A phenylalanine on a loop of the target, a YdhG-like domain-containing protein from unclassified Sphingobacteriales, sits between two helices of an 84-residue minibinder. Other aromatic and several basic side chains lie nearby, and a second target loop completes the site. All structures and binding effects here are computed, and none has been checked by experiment.

Target sequence: MEVLYEELMLQPGVTCKMRFKIPFFYRNSWICYMNPLRKGGVEFVFLKGQQLADPAGLLDAKDRKMVSGITIENAQKIPHEALMELVQEALLLDELDKRQRKSR

Starting binder: GKKEEILEKIKKILEKSEEARNLAIDILIVAMKSAGLTGLFKKIKKLSSPESVFKAITAFFKKNPELFEDFAEIILDEFGDELQ

This is the structural model for those sequences.
């Protein structure tokens, strides 16, 4: 799933830090992490996933309290357009939150 | 020292913010899975009081101190401004 890592790193200002041996992606704050799965594939988990519009209904909180994620079983099933729309929505929310903090 | 000072900041954040408690629970479980734990998550997910969440945090990171910095930085980065 290195293609997905590279697509995230192409977004302006996005950086990556390994936490708990998992890549966490940041801009102003934490955006999402990419969790490799034991049986193959990855889960992208978004910090503010429950605040995203997610019109395609791709995110699943499961029984988590704040975060939500999308499971991608393999490279052939990567929903590139929909995933990147989620990433762009998350980056916009991150920018809006930064501006709200500054105006306080 | 330094760890006790950070833990006190986390405790205050958890007392002030339900959102911070929710994130702390979600991230604690990520840390637990990274340490190879299974099967304790139903109890952790039901925690709601600041005291119960803080006790779970301290108990886990006493046994897994190498994971504490990642956990603390996530919480402080997102909610540290609430400490003024």
């Amino acid at each position: 799933m290195e293609v997905l890592y590279e697509e995230l790193m192409l977004q302006p200002g996005v950086t990556c830090k390994m936490r708990f041996k998992i890549p966490f992606f940041y801009r102003n704050s934490w955006i999402c992490y990419m969790n490799p799965l034991r049986k193959g594939g990855v889960e992208f988990v978004f910090l503010k996933g429950q605040q995203l519009a997610d019109p395609a209904g791709l995110l699943d909180a499961k029984d988590r309290k704040m975060v939500s994620g999308i499971t991608i079983e393999n490279a052939q099933k990567i929903p590139h357009e929909a995933l990147m729309e989620l990433v762009q929505e998350a980056l916009l929310l991150d920018e809006l939150d930064k501006r709200q903090r500054k105006s306080r | 020292g330094k760890k006790e000072e950070i833990l006190e900041k986390i405790k205050k954040i958890l007392e002030k913010s339900e959102e911070a408690r929710n994130l702390a629970i979600d991230i604690l479980i990520v840390a637990m899975k990274s340490a190879g734990l299974t099967g304790l998550f139903k109890k952790i997910k039901k925690l709601s009081s600041p005291e119960s969440v803080f006790k779970a945090i301290t108990a886990f990171f006493k046994k897994n101190p190498e994971l504490f910095e990642d956990f603390a930085e996530i919480i402080l980065d997102e909610f540290g401004d609430e400490l003024q």

Each design makes one substitution in the parent sequence, meaning the best binder so far, and is compared with it.

Problem: Binder K45, in helix 3, forms a salt bridge with target D63, and its backbone hydrogen-bonds to target K65. Is K45R predicted to help or harm binding?

Solution: Neither, really. Arginine keeps both interactions and also reaches target R64 and the D63 backbone. Either positive side chain seems to serve, and the parent sequence keeps lysine.

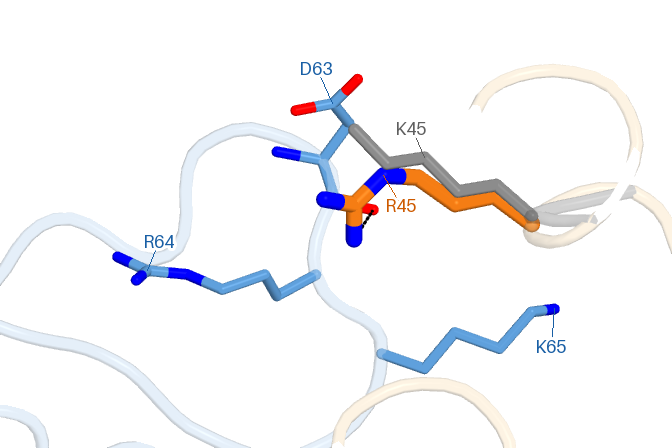
K45R, with the old side chain gray, the new one orange, and target D63, R64 and K65 blue. Dashes in these pictures mark polar contacts in a single prediction; a bond that most other predictions lack is treated as absent in the text.

Problem: Binder E73, in helix 5, forms salt bridges with target K17 and R19. In which direction does E73D push predicted binding?

Solution: Nowhere; it stays put. The shorter aspartate pairs only with R19, suggesting that the K17 bridge adds little. E73 remains.

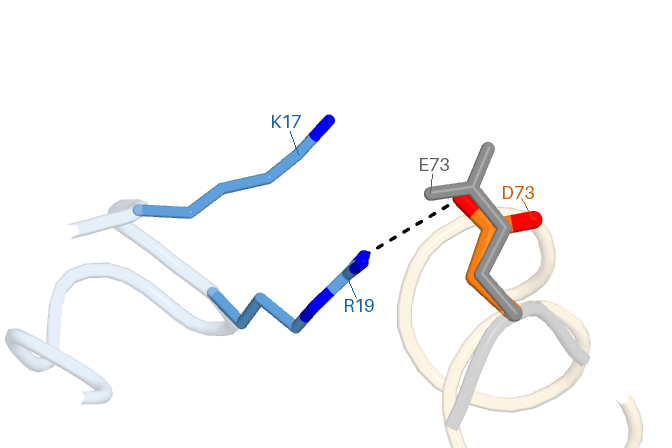
E73D beside target K17 and R19.

Problem: Binder E78, in helix 5, hydrogen-bonds to the backbone of target W30 and rests against target L47. What is the modeled outcome of E78Y?

Solution: No meaningful shift. Tyrosine contacts target S29, L47 and K48 and hydrogen-bonds to K48 and D97. Meanwhile, binder L23 loses target W30 and binder E73 loses its K17 bridge, so gains and losses may cancel. Tyrosine is not adopted.

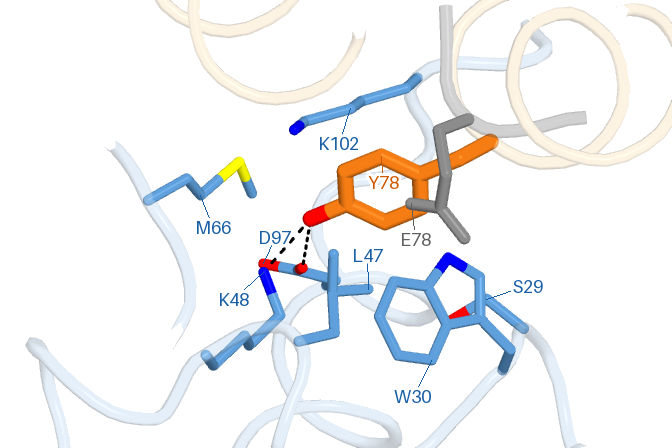
E78Y among target S29, W30, L47, K48 and D97.

Problem: Binder E78 therefore still meets target W30 and L47. Pick the word for the predicted binding of E78L: stronger or weaker?

Solution: Stronger. Leucine gives up the hydrogen bond and keeps the L47 contact. A compact nonpolar side chain probably suits this hydrophobic neighbor better than a carboxylate, which is costly to withdraw from water. E78L enters the parent sequence.

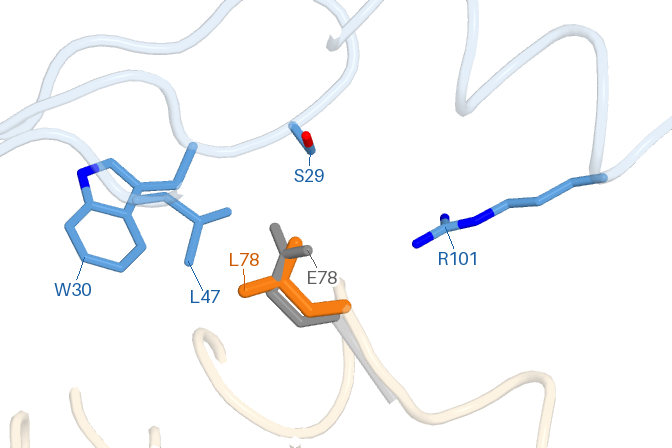
E78L with target S29, W30, L47 and R101.

Problem: With L78 in place, binder E73 still bridges target K17 and R19. Does E73D disrupt the modeled association in this background?

Solution: No, association is essentially unaffected. Aspartate again holds R19 alone, which appears sufficient. The parent sequence is unchanged.

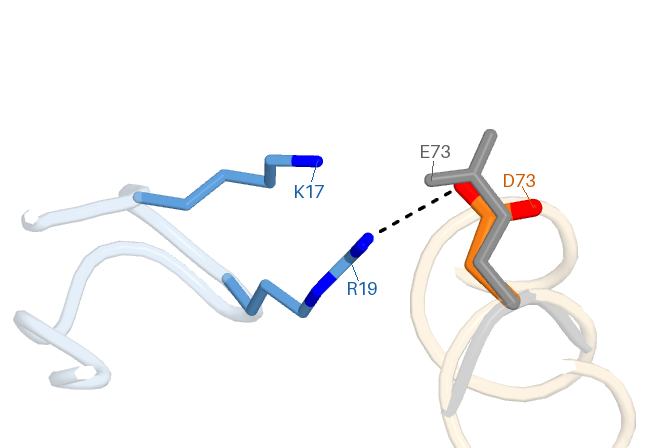
E73D in the L78 binder, near target K17 and R19.

Problem: Binder N22, in helix 2, lies against target K65. Is N22Q expected to help or harm binding?

Solution: It harms predicted binding. Glutamine still touches K65, but binder K45 loses its contact and salt bridge with target D63. The longer side chain may disturb how this loop sits against the binder, and N22 stays.

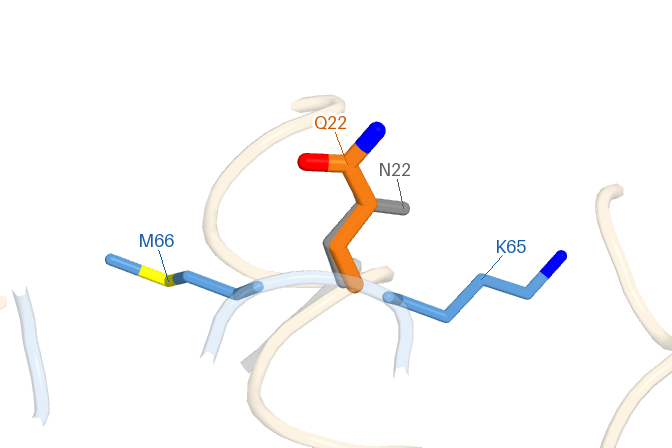
N22Q next to target K65 and M66.

Problem: Binder F79, in helix 5, has no consistent contact with the target. Which way does F79Y move computed binding?

Solution: Neither way. Tyrosine only grazes target M66, probably too lightly to matter, and is not kept.

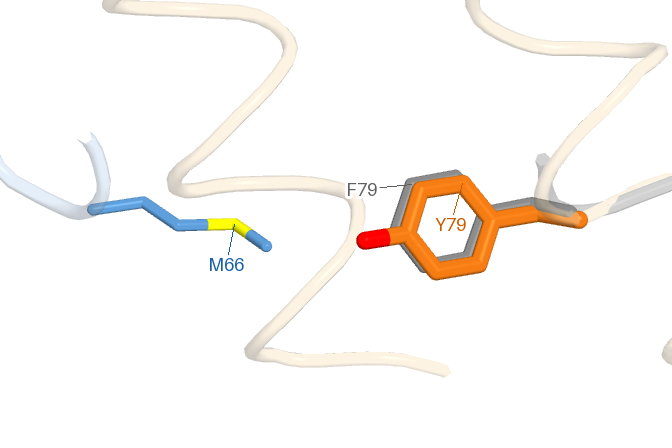
F79Y near target M66.

Problem: Binder I27, in helix 2, touches the rings of target F20 and W30. What is the predicted outcome of I27L?

Solution: No real change. Leucine keeps W30 but loses F20, perhaps tolerably because several other binder residues surround that ring. I27 is retained.

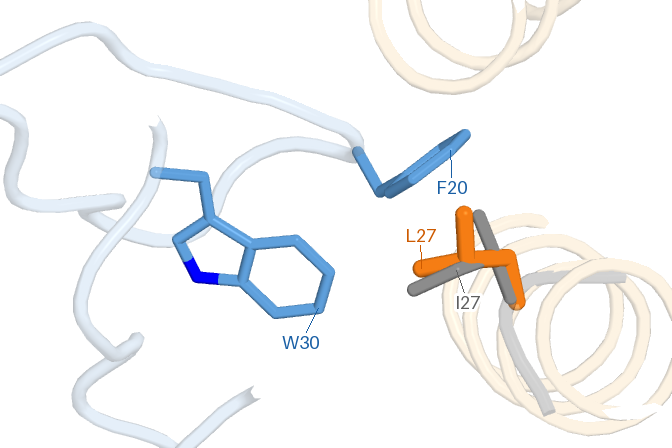
I27L with target F20 and W30.

Problem: Binder L67, in helix 5, also leans on target F20. Is modeled binding stronger or weaker with L67F?

Solution: Neither; about equal. Phenylalanine keeps F20 and adds target K21, so there seems to be room for a ring but little reward. L67 stays.

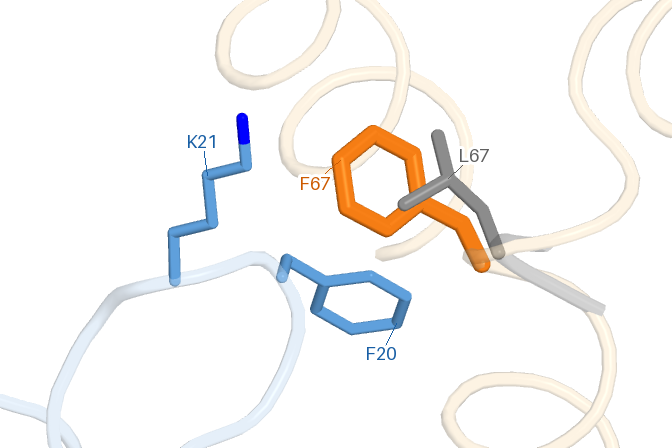
L67F beside target F20 and K21.

Problem: Binder I74, in helix 5, nestles among target R19, F20, F24 and W30. Is I74F predicted to disrupt association?

Solution: No, it is about the same. The ring keeps those partners and adds target L47, while hydrogen bonds form elsewhere to target Q51 and Y26. However, binder helix 2 loses contacts with target W30 and Y33, possibly offsetting the gains. I74 remains.

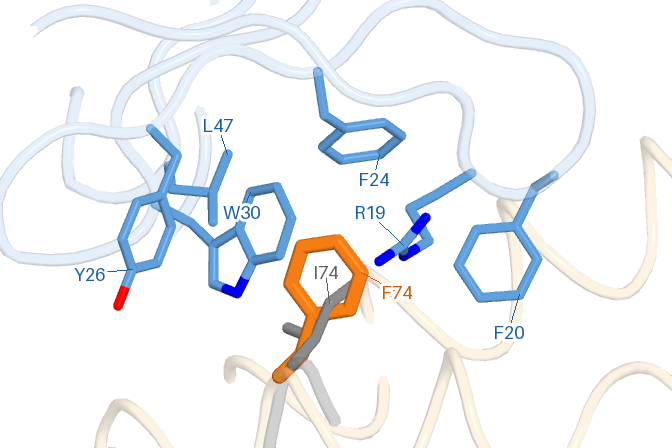
I74F among target R19, F20, F24, Y26, W30 and L47.

Problem: I74V shortens the same binder side chain, which touches target R19, F20, F24 and W30. Does it help or harm predicted binding?

Solution: It harms. Valine reaches only F24 and W30, and the bridge from binder K45 to target D63 also disappears. Valine likely underfills a space that isoleucine or phenylalanine can occupy, and it is set aside.

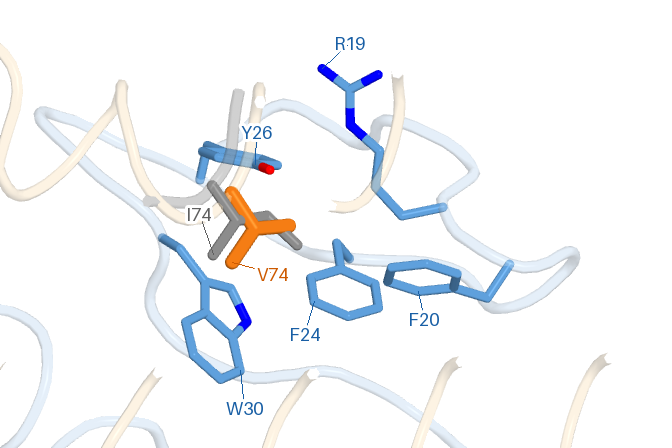
I74V among target R19, F20, F24, Y26 and W30.

Problem: Return to binder N22, resting on target K65. In which direction does N22Y push modeled binding?

Solution: Downward. Tyrosine keeps the K65 contact but, as with glutamine, binder K45 loses its bridge to target D63. Both results suggest that extra bulk fits poorly beside this loop. Asparagine is kept.

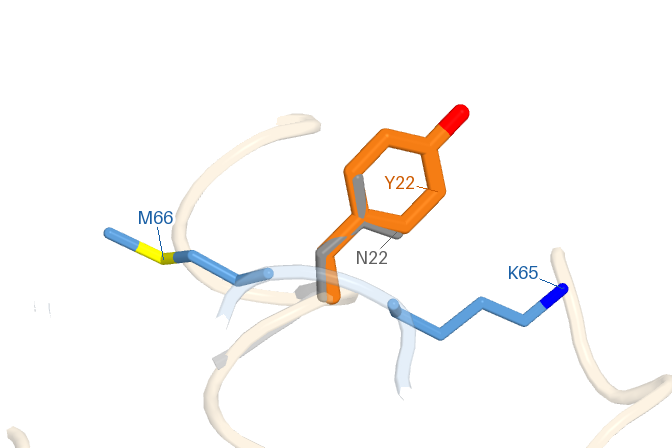
N22Y next to target K65 and M66.

Problem: Binder D81, in helix 5, only brushes target R101. What is the computed binding outcome of D81F?

Solution: An improvement. Phenylalanine settles against R101. An aromatic ring can lie along arginine's chain or flat charged group, plausibly offering more than an aspartate that hardly reaches it. D81F joins E78L in the parent sequence.

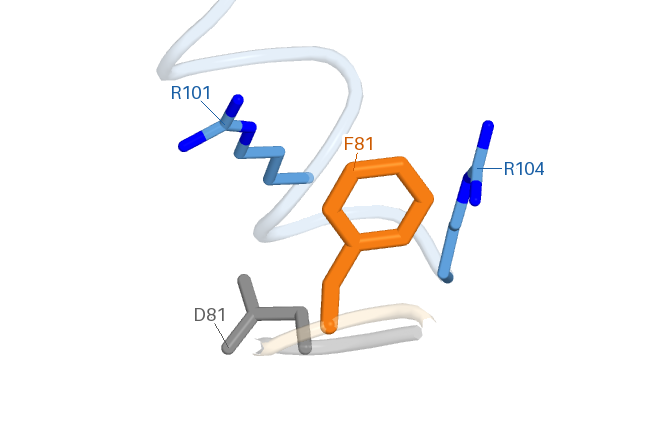
D81F with target R101 and R104.

Problem: Binder E69, in helix 5, makes only glancing contact with target R19. Is E69L expected to bind more strongly or more weakly?

Solution: Neither; about equally. Leucine is just as peripheral, which may explain why losing the charge matters little. E69 stays.

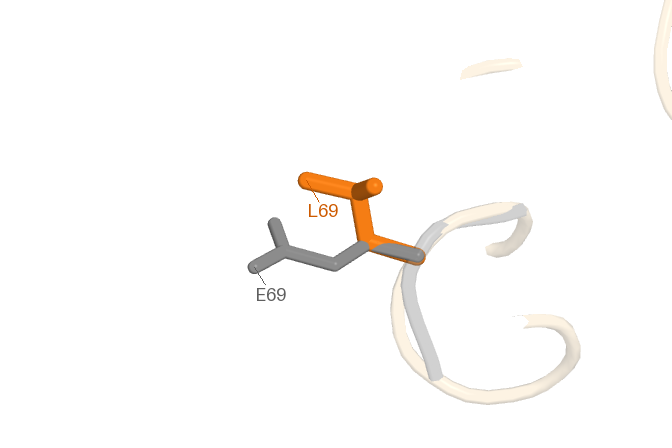
E69L, with no target residue close enough to be drawn.

Problem: Binder L23, in helix 2, fits against target W30, L47 and M66. Does L23I disrupt the predicted association?

Solution: Yes, severely. Isoleucine keeps L47 and M66 but loses W30. That contact also vanishes with E78Y and I74F at no net cost, so it cannot be the whole explanation. Branching next to the backbone may fit this helical position poorly. L23 is retained.

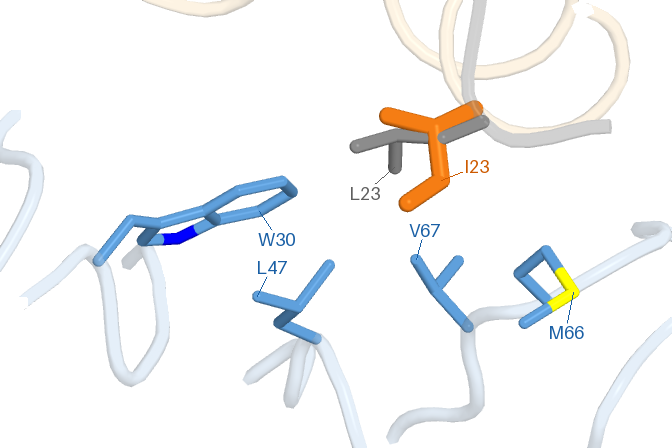
L23I among target W30, L47, M66 and V67.

Problem: Binder D70, in helix 5, touches target R19 and F20, forming a salt bridge with the first and a hydrogen bond to the backbone of the second. Does D70V help or harm modeled binding?

Solution: It harms. Valine touches both residues but makes neither polar interaction, and binder S34 loses its own hydrogen bond to F20. Binder F71 and I74 also lose contacts here. These losses probably outweigh a new backbone hydrogen bond to target K65, and D70 stays.

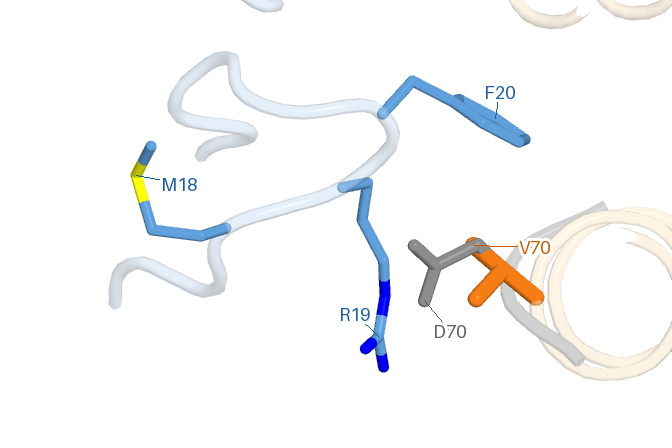
D70V beside target M18, R19 and F20.

Problem: Binder L78 sits against target L47. Which way does L78M push predicted binding?

Solution: Downward. Methionine keeps L47 and its backbone gains a hydrogen bond to target R101, so the contacts do not explain the drop. Its flexible chain may be costlier to hold still. Leucine remains.

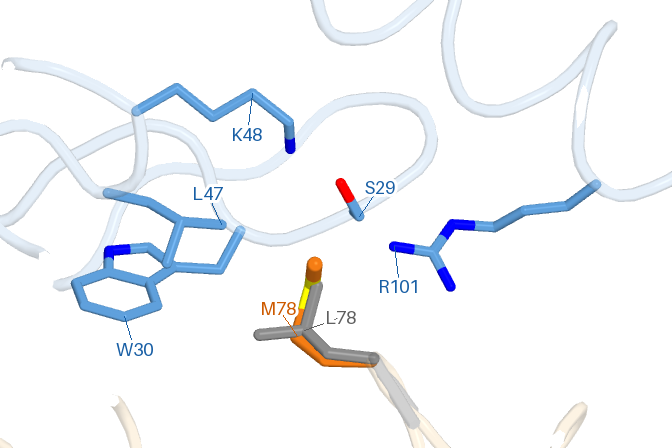
L78M with target S29, W30, L47, K48 and R101.

The best design carries E78L and D81F. Its interface is modeled with confidence, and it is predicted to bind far better than the starting binder.

Final binder: GKKEEILEKIKKILEKSEEARNLAIDILIVAMKSAGLTGLFKKIKKLSSPESVFKAITAFFKKNPELFEDFAEIILDLFGFELQ

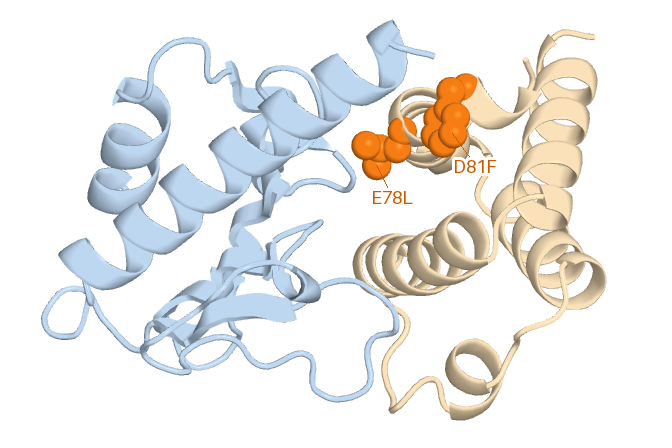
The final complex, with the target pale blue, the binder pale orange, and binder L78 and F81 as orange spheres.

The predictions favor a binder that surrounds target F20 with nonpolar side chains, here I27, V30, A31, L67, F71 and I74, while binder S34 and D70 hydrogen-bond to its backbone. On the second target loop, binder D26 hydrogen-bonds to the backbone of K65, M66 and V67, although no design tests its contribution. The predicted gains come from leucine at binder position 78, against target L47, and phenylalanine at 81, against target R101.

Elsewhere on the binder, the models favor leucine at 23, small asparagine at 22, a hydrophobic residue at least as large as isoleucine at 74, and aspartate at 70 facing target R19. Lysine or arginine serves at 45, and either acid at 73. The changes they disfavor are isoleucine at 23 above all, extra bulk at 22, valine at 70 or 74, and methionine in place of leucine at 78.